The nanobody in this example covers a mixed surface on a DUF3024 domain-containing protein from an unclassified Shewanella. Helices, strands and loops meet there, setting aliphatic and aromatic side chains beside charged ones.

Target sequence: MAISEFEIKRCEKELDKFIDEHRPPVHVRDQLDISYQIENQSVVLFEIRANFRNPSEKLDIPIAKATYVKTQKVWKIYWQKSDLKWHVYEPVATVKHLEDFLNVVGQNEYDCFFS

Starting nanobody: QVQLQESGGGLVQAGGSLRLSCAASGNIDPPPWMGWYRQAPGKERELVASIFFVGITNYADSVKGRFTISRDNAKNTVYLQMNSLKPEDTAVYYCAAGQGGFLAYRLDRAGNFDYWGQGTQVTVSS

Here is the predicted structure of the unmutated complex.
Amino acid sequence: MAISEFEIKRCEKELDKFIDEHRPPVHVRDQLDISYQIENQSVVLFEIRANFRNPSEKLDIPIAKATYVKTQKVWKIYWQKSDLKWHVYEPVATVKHLEDFLNVVGQNEYDCFFS
Amino acid sequence: QVQLQESGGGLVQAGGSLRLSCAASGNIDPPPWMGWYRQAPGKERELVASIFFVGITNYADSVKGRFTISRDNAKNTVYLQMNSLKPEDTAVYYCAAGQGGFLAYRLDRAGNFDYWGQGTQVTVSS
């Protein structure tokens, strides 16, 4: 099931706040930034880096993903391992609110996100 | 795999200066994070300074204003300029490098660095 357009706007507000609070200084943003994408039932946070070998080219490096499970009314939290696949974030597998997901990512207590 | 090689340690009198270097090899791209930790006898290893590949730096309070970290991404090398050295700066200095992203590194979290050098001794005599 897709997240409704009204709920997308709410998610964007929370995500924009997270980005504004955590993005790097303006003068480095052409080489390093963070952003998000909302697709279907998922929010993906990612880091944007200039490609070292071709600086005009950008690389999107996934940080974390949260997928809303409507039947359970929770967000499932995932991180990407070196196999480039999404795995459940075992320390905190679900949260009720998107803000809780953003707090979990911002704390990064087990050093899984931002690899 | 990333391999780290420190250089520049030694004996210096209080008030003096040393410049440490650490070259990273084995990986073509520069590690996002590079930095220096130190460990004095009987003490836990502590952060001295770190630098992200775009030039963002962090320093331990005890070295702010005296130490300067810099990096040359083309050479995959990080430097620590240590000025106004004190006997309390005596320690083994370890180079470290990490693959974590911009937000993962919060340097108050031990173990954010994936690779470590063998260490170089810095001794500051009074």

All structures and binding outcomes here are computed predictions, and none has been measured. Residues are numbered sequentially along each chain, not by an antibody scheme.

At the outset, the binder's CDR1 lays Pro30 against target Phe52 and Pro32 against target Arg49, while its Asp29 forms a salt bridge with target Arg53. CDR2 meets target Val28, Gln31, Leu32 and Arg49, and CDR3 reaches target His22, Pro24, Glu47 and Phe114, among others. Each step mutates the incumbent, the best design so far, and is judged against it.

Following p.Phe102Tyr + p.Leu103His, predicted binding is reduced. In the incumbent, these CDR3 residues rest on target Pro24 and Leu32 (Phe102) and on His22 and Phe114 (Leu103). Both replacements bring polar groups to largely nonpolar contacts, a possible cause, but the variant cannot be placed reliably.

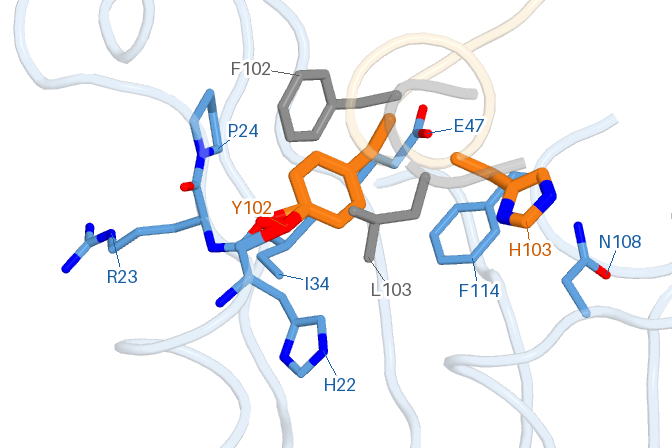
The site of p.Phe102Tyr + p.Leu103His with target His22, Pro24 and Phe114, showing old side chains in gray, new ones in orange and target residues in blue. Each close-up shows one of several predicted models, with close polar atoms joined by dashes; only those that persist from model to model count as bonds in the text.

The computed outcome of p.Pro32Gln + p.Val54Leu + p.Leu103Val is a loss of engagement. The mutations free the CDR1 backbone beside target Arg49, enlarge the CDR2 residue touching target Val28, Gln31 and Leu32, and shorten the one at target His22. The resulting placement is too uncertain to show which matters.

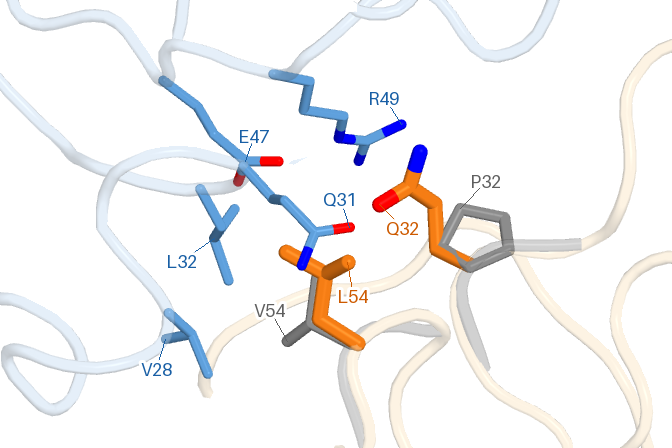
The mutations p.Pro32Gln + p.Val54Leu, overlaid on the incumbent's pose, with target Val28, Leu32 and Arg49.

When it comes to p.Phe102Trp + p.Arg106Leu, predicted binding gets much better. Trp102 keeps phenylalanine's contacts with target Pro24 and Leu32 and the backbone hydrogen bond to Glu47. It also spreads over Arg23 and Pro25 and hydrogen-bonds to the backbone of His22, as an indole NH can and a phenyl ring cannot. Leu106 settles against target His22, which arginine only grazed. Elsewhere, binder Phe53, Ile56 and Leu103 gain contact with target Leu32, Val28 and Ile63, respectively. Both mutations enter the incumbent.

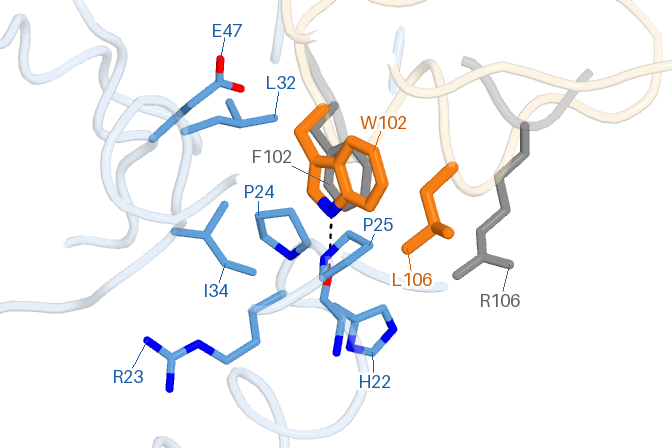
The site of p.Phe102Trp + p.Arg106Leu with target His22, Arg23, Pro24, Pro25 and Leu32.

Relative to the incumbent, p.Phe53Lys + p.Trp102Phe + p.Leu103Lys seems, in the model, to strongly disfavor complex formation. No dependable arrangement emerges. Besides removing the indole, the mutations put positive charge beside target Arg49 and against nonpolar Ile63 and Phe114, and each could be costly.

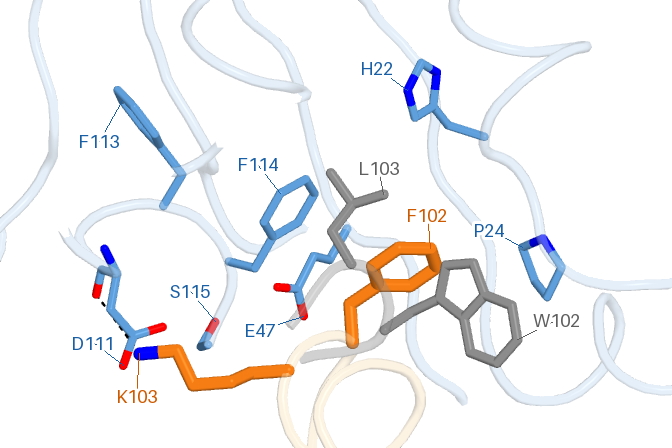
The site of p.Trp102Phe + p.Leu103Lys with target His22, Pro24 and Phe114.

The pair p.Val54Tyr + p.Trp102Arg leaves the binder's predicted hold far looser, with its position unresolved. Tyrosine may be too bulky for valine's place against target Val28 and Leu32, and flexible, charged arginine is probably a poor substitute for a broad ring on the target's prolines.

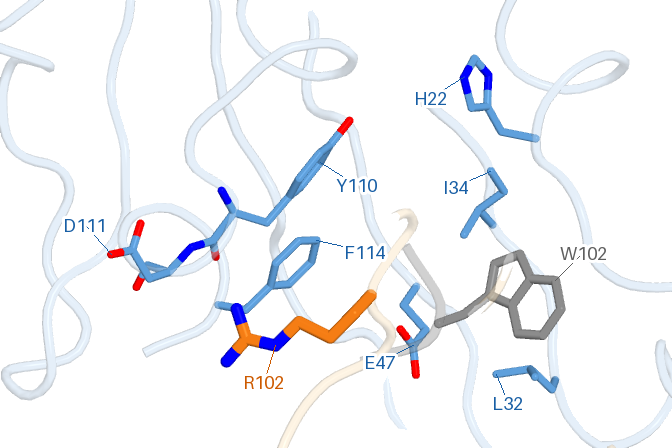
The mutation p.Trp102Arg, overlaid on the incumbent's pose, with target His22, Leu32 and Glu47.

If the binder takes on p.Pro32Gly + p.Phe53Ala, its engagement is expected to be impaired. Both original residues lean on target Arg49, and Phe53 also covers target Leu32. Neither small replacement keeps a lasting contact, and a new one between binder Leu103 and target Ile34 apparently does not compensate.

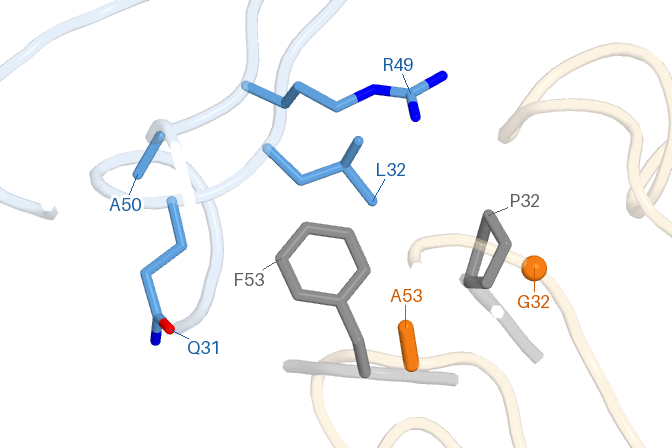
The site of p.Pro32Gly + p.Phe53Ala with target Leu32 and Arg49.

Following p.Asp29Glu + p.Leu106Phe + p.Leu107Gly, modelled binding is reduced. Glu29 retains the charge but only brushes target Arg53, suggesting that the salt bridge depends on side-chain length. Phe106 and Gly107 give up the leucines' contacts with target His22 and Gly106, and binder Leu103 leaves target Ile63.

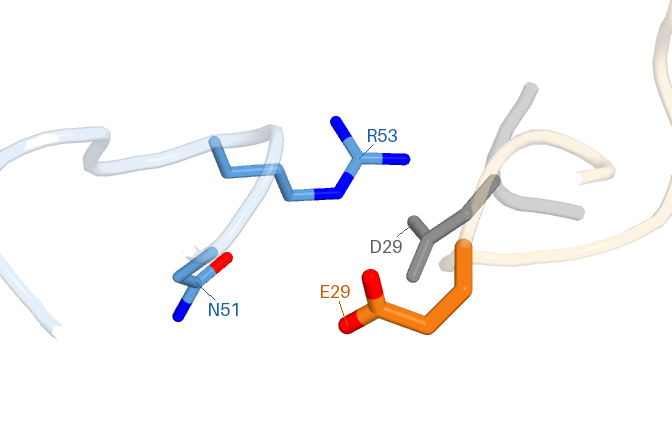
The site of p.Asp29Glu with target Asn51 and Arg53.

The predicted outcome of p.Trp102Phe + p.Asn112Thr is a large loss, and the binder's placement becomes uncertain. Its Asn112 only skims target Asp111, so suspicion falls on removing the indole's hydrogen bond and broad surface. The starting design does dock with Phe102, however, so the threonine may contribute.

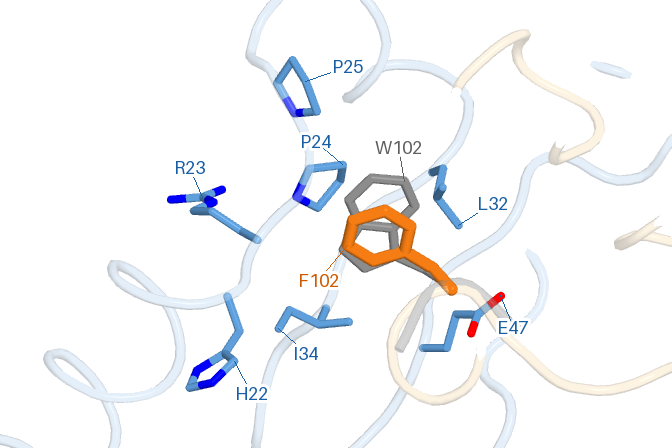
The site of p.Trp102Phe with target His22, Pro24, Pro25 and Leu32.

With p.Asp29Gly + p.Ile56Val + p.Ala104Thr, computed binding gets worse. Val56 still touches target Pro25 and Val28, and Thr104 still touches target Phe114. The visible losses are the salt bridge to target Arg53, which glycine cannot form, and the contact of binder Phe53 with target Leu32.

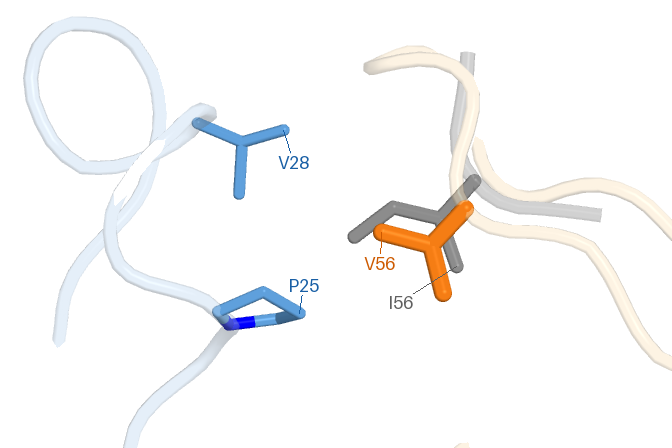
The site of p.Ile56Val with target Pro25 and Val28.

Relative to the incumbent, p.Phe53Trp + p.Ile56Val seems to leave predicted complex formation about the same. Trp53 stays on target Arg49 while trading Leu32 for Gln31, and Val56 preserves isoleucine's partners. These conservative changes may be individually neutral or may cancel, and neither is retained.

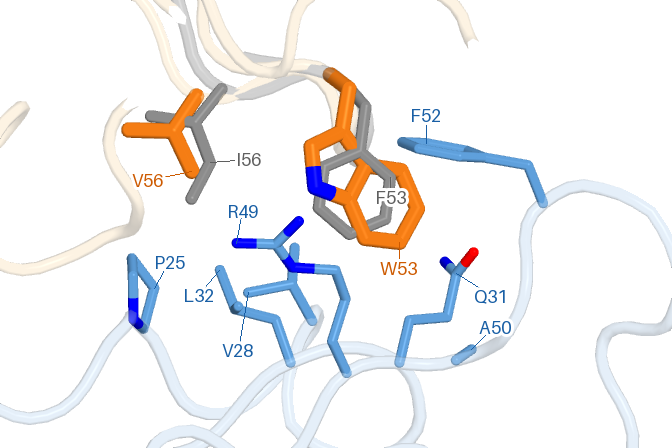
The site of p.Phe53Trp + p.Ile56Val with target Pro25, Val28, Gln31 and Arg49.

The combination p.Pro30Met + p.Pro32Glu + p.Leu103Arg leaves the modelled hold much looser. It replaces the rigid prolines that meet target Phe52 and Arg49, and puts a charge where leucine meets target Ile63 and Phe114. Glutamate could in principle pair with Arg49, but no trustworthy structure is obtained to check this.

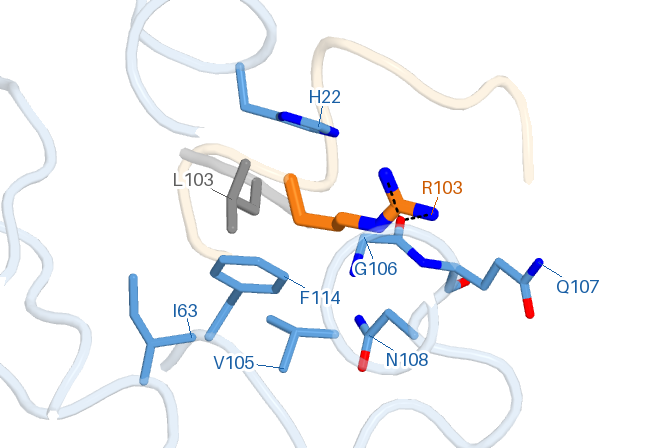
The site of p.Leu103Arg with target His22, Ile63 and Phe114.

If the binder takes on p.Ile56Leu + p.Ala104Leu, its engagement is predicted to be severely impaired. Leu56 keeps target Pro25 and Val28, and Leu104 keeps target Phe114, so the contacts do not explain the drop. Altered branching or extra bulk may strain the fit.

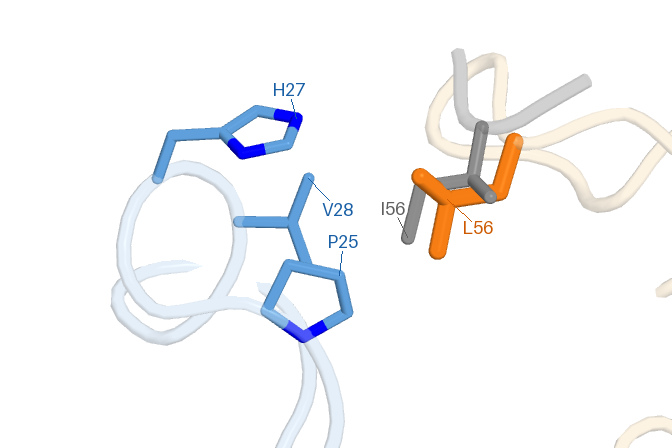
The site of p.Ile56Leu with target Pro25, His27 and Val28.

Following p.Trp102Asn + p.Leu103Phe, predicted binding is sharply reduced, and the docking is unreliable. Asparagine can donate a hydrogen bond but is too small to span the target's Arg23, Pro24, Pro25 and Leu32. Phenylalanine may also crowd leucine's place by target Ile63.

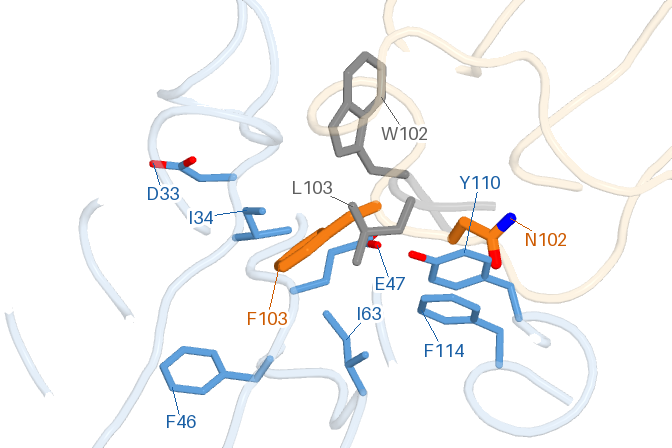
The mutations p.Trp102Asn + p.Leu103Phe, overlaid on the incumbent's pose, with target Ile34, Glu47, Ile63 and Phe114.

The computed outcome of p.Pro32Asp + p.Leu107Arg is an improvement. Asp32 turns a simple contact with target Arg49 into a salt bridge. Where leucine touched target Gly106, Arg107 lies along target Gln107 and Asn108, hydrogen-bonds to their backbone and forms a salt bridge with Asp111. The backbone of binder Gly100 gains a hydrogen bond to target Arg49, while binder Leu103 and Ala104 leave target Phe114. The matched charges plausibly outweigh that loss, and both mutations are carried forward.

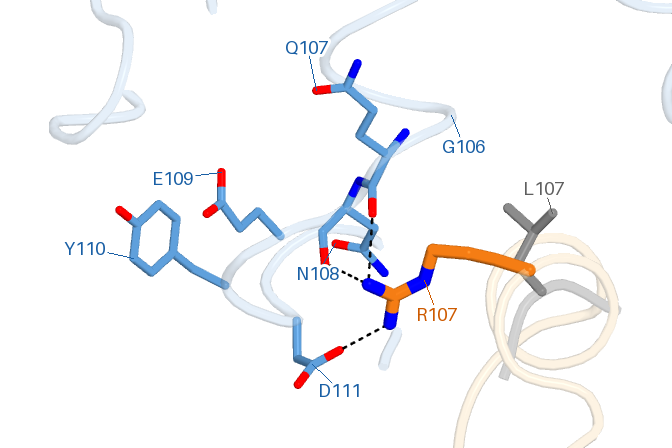
The site of p.Leu107Arg with target Gln107, Asn108 and Asp111.

As for p.Gly101Asp + p.Trp102Ile, predicted binding gets far worse, with no settled orientation. Binder Gly101 shares a backbone hydrogen bond with target Phe114, an approach that a charged side chain might obstruct. Isoleucine is hydrophobic but offers neither tryptophan's flat face nor its NH.

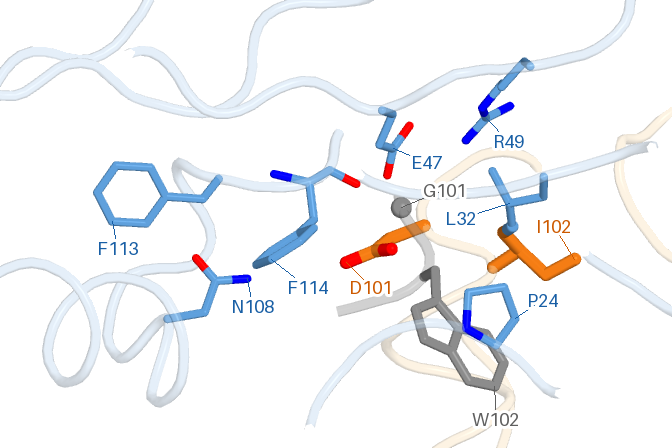
The site of p.Gly101Asp + p.Trp102Ile with target Pro24, Leu32, Glu47 and Phe114.

Relative to the incumbent, p.Leu106Ile + p.Asn112His appears in the model to disfavor complex formation. Ile106 stays on target His22, but His112 loses the hydrogen bond that Asn112 now makes to target Asp111. Binder Gly101 also loses its bond to target Phe114, though Leu103 returns to that ring. The missing hydrogen bonds are a plausible cause.

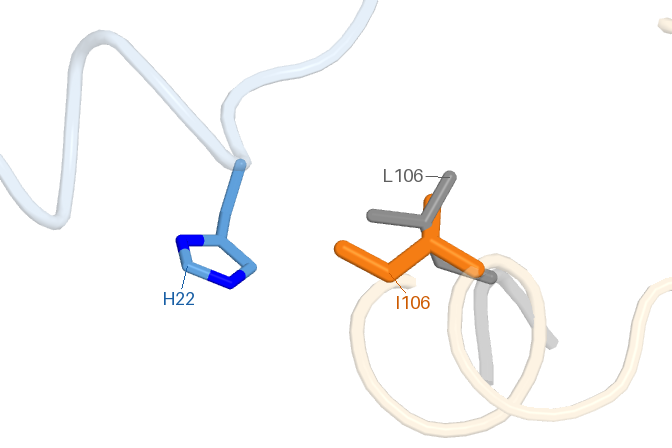
The site of p.Leu106Ile with target His22.

The combination p.Pro30Ile + p.Phe53Trp + p.Gln99Asn leaves the predicted hold tighter. Binder Pro30 no longer touches the target steadily, and Ile30 restores a nonpolar contact with target Phe52. Trp53 adds target Gln31 while keeping Leu32 and Arg49. Asn99 gives up a marginal touch on target Ser115, and the hydrogen bonds of binder Gly100 and Gly101 are absent. Added packing may explain the gain, though Trp53 brought none alongside Val56 earlier. All three mutations join the incumbent.

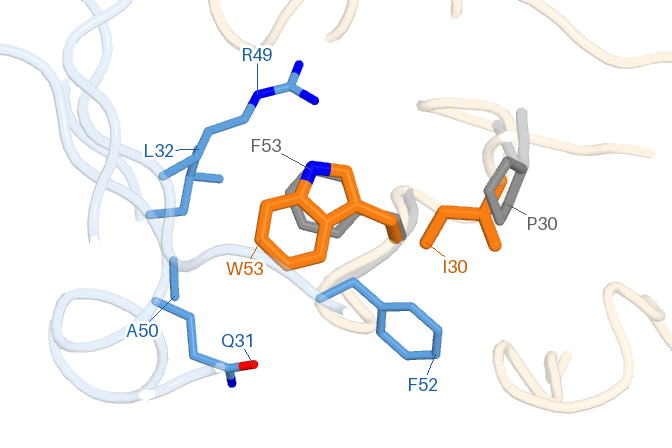
The site of p.Pro30Ile + p.Phe53Trp with target Gln31, Leu32, Arg49 and Phe52.

If the binder takes on p.Ile30Leu + p.Gly100Leu, its engagement is expected to be impaired. Leu30 fails to stay on target Phe52, suggesting that shape matters as well as hydrophobicity. Leu100 sacrifices glycine's flexibility for only glancing contact with target Arg49, Asp111 and Phe114.

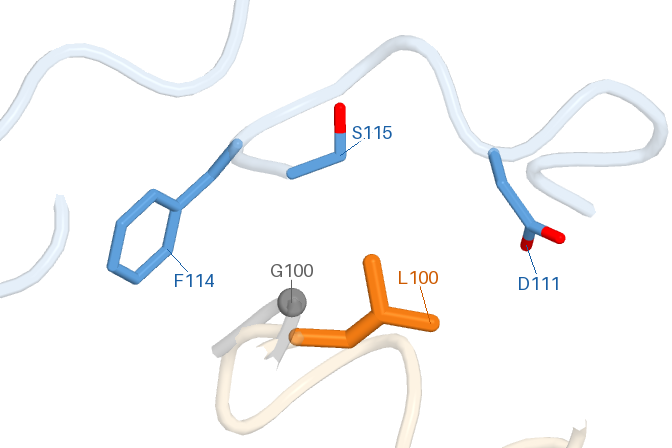
The site of p.Gly100Leu with target Asp111, Phe114 and Ser115.

The best design overall carries p.Pro30Ile + p.Pro32Asp + p.Phe53Trp + p.Gln99Asn + p.Phe102Trp + p.Arg106Leu + p.Leu107Arg. It is predicted to bind far better than the start, with a confidently modelled interface.

Final nanobody: QVQLQESGGGLVQAGGSLRLSCAASGNIDIPDWMGWYRQAPGKERELVASIFWVGITNYADSVKGRFTISRDNAKNTVYLQMNSLKPEDTAVYYCAAGNGGWLAYLRDRAGNFDYWGQGTQVTVSS

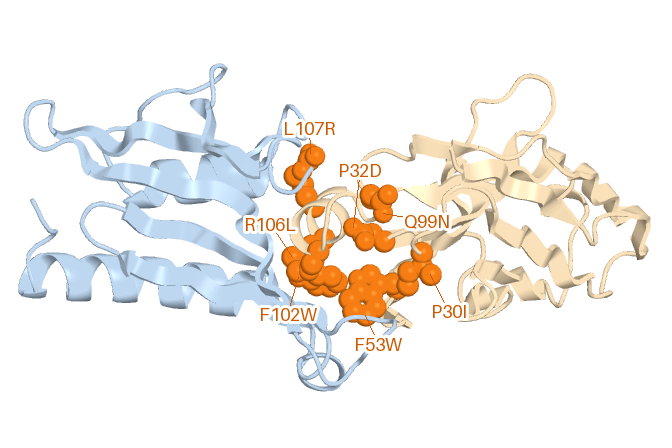
The final complex, with the target in pale blue, the binder in pale orange and side chains that differ from the start as orange spheres.

For this target, the predictions favor a hydrophobic core bordered by matched charges. At binder position 102 they favor tryptophan, covering the target's Arg23 to Pro25 and Leu32 and hydrogen-bonding to the His22 backbone. Beside it, leucines suit position 103, against target Phe18, His22 and Ile63, and position 106, against His22. CDR2 does best with an aromatic residue at 53, over target Leu32 and Arg49, and with compact branched residues at 54 and 56, near target Val28 and Pro25. Isoleucine at 30 suits target Phe52. Among the polar partners, the predictions favor binder Asp32 opposite target Arg49, and binder Arg107 and Asn112 at target Asp111.

They argue against replacing Trp102, putting polar or charged groups at 103, stripping the ring from 53, enlarging 54, 100, 101 or 104, and treating leucine and isoleucine as interchangeable. Because every mutation arrives with others, these preferences are inferences from combinations.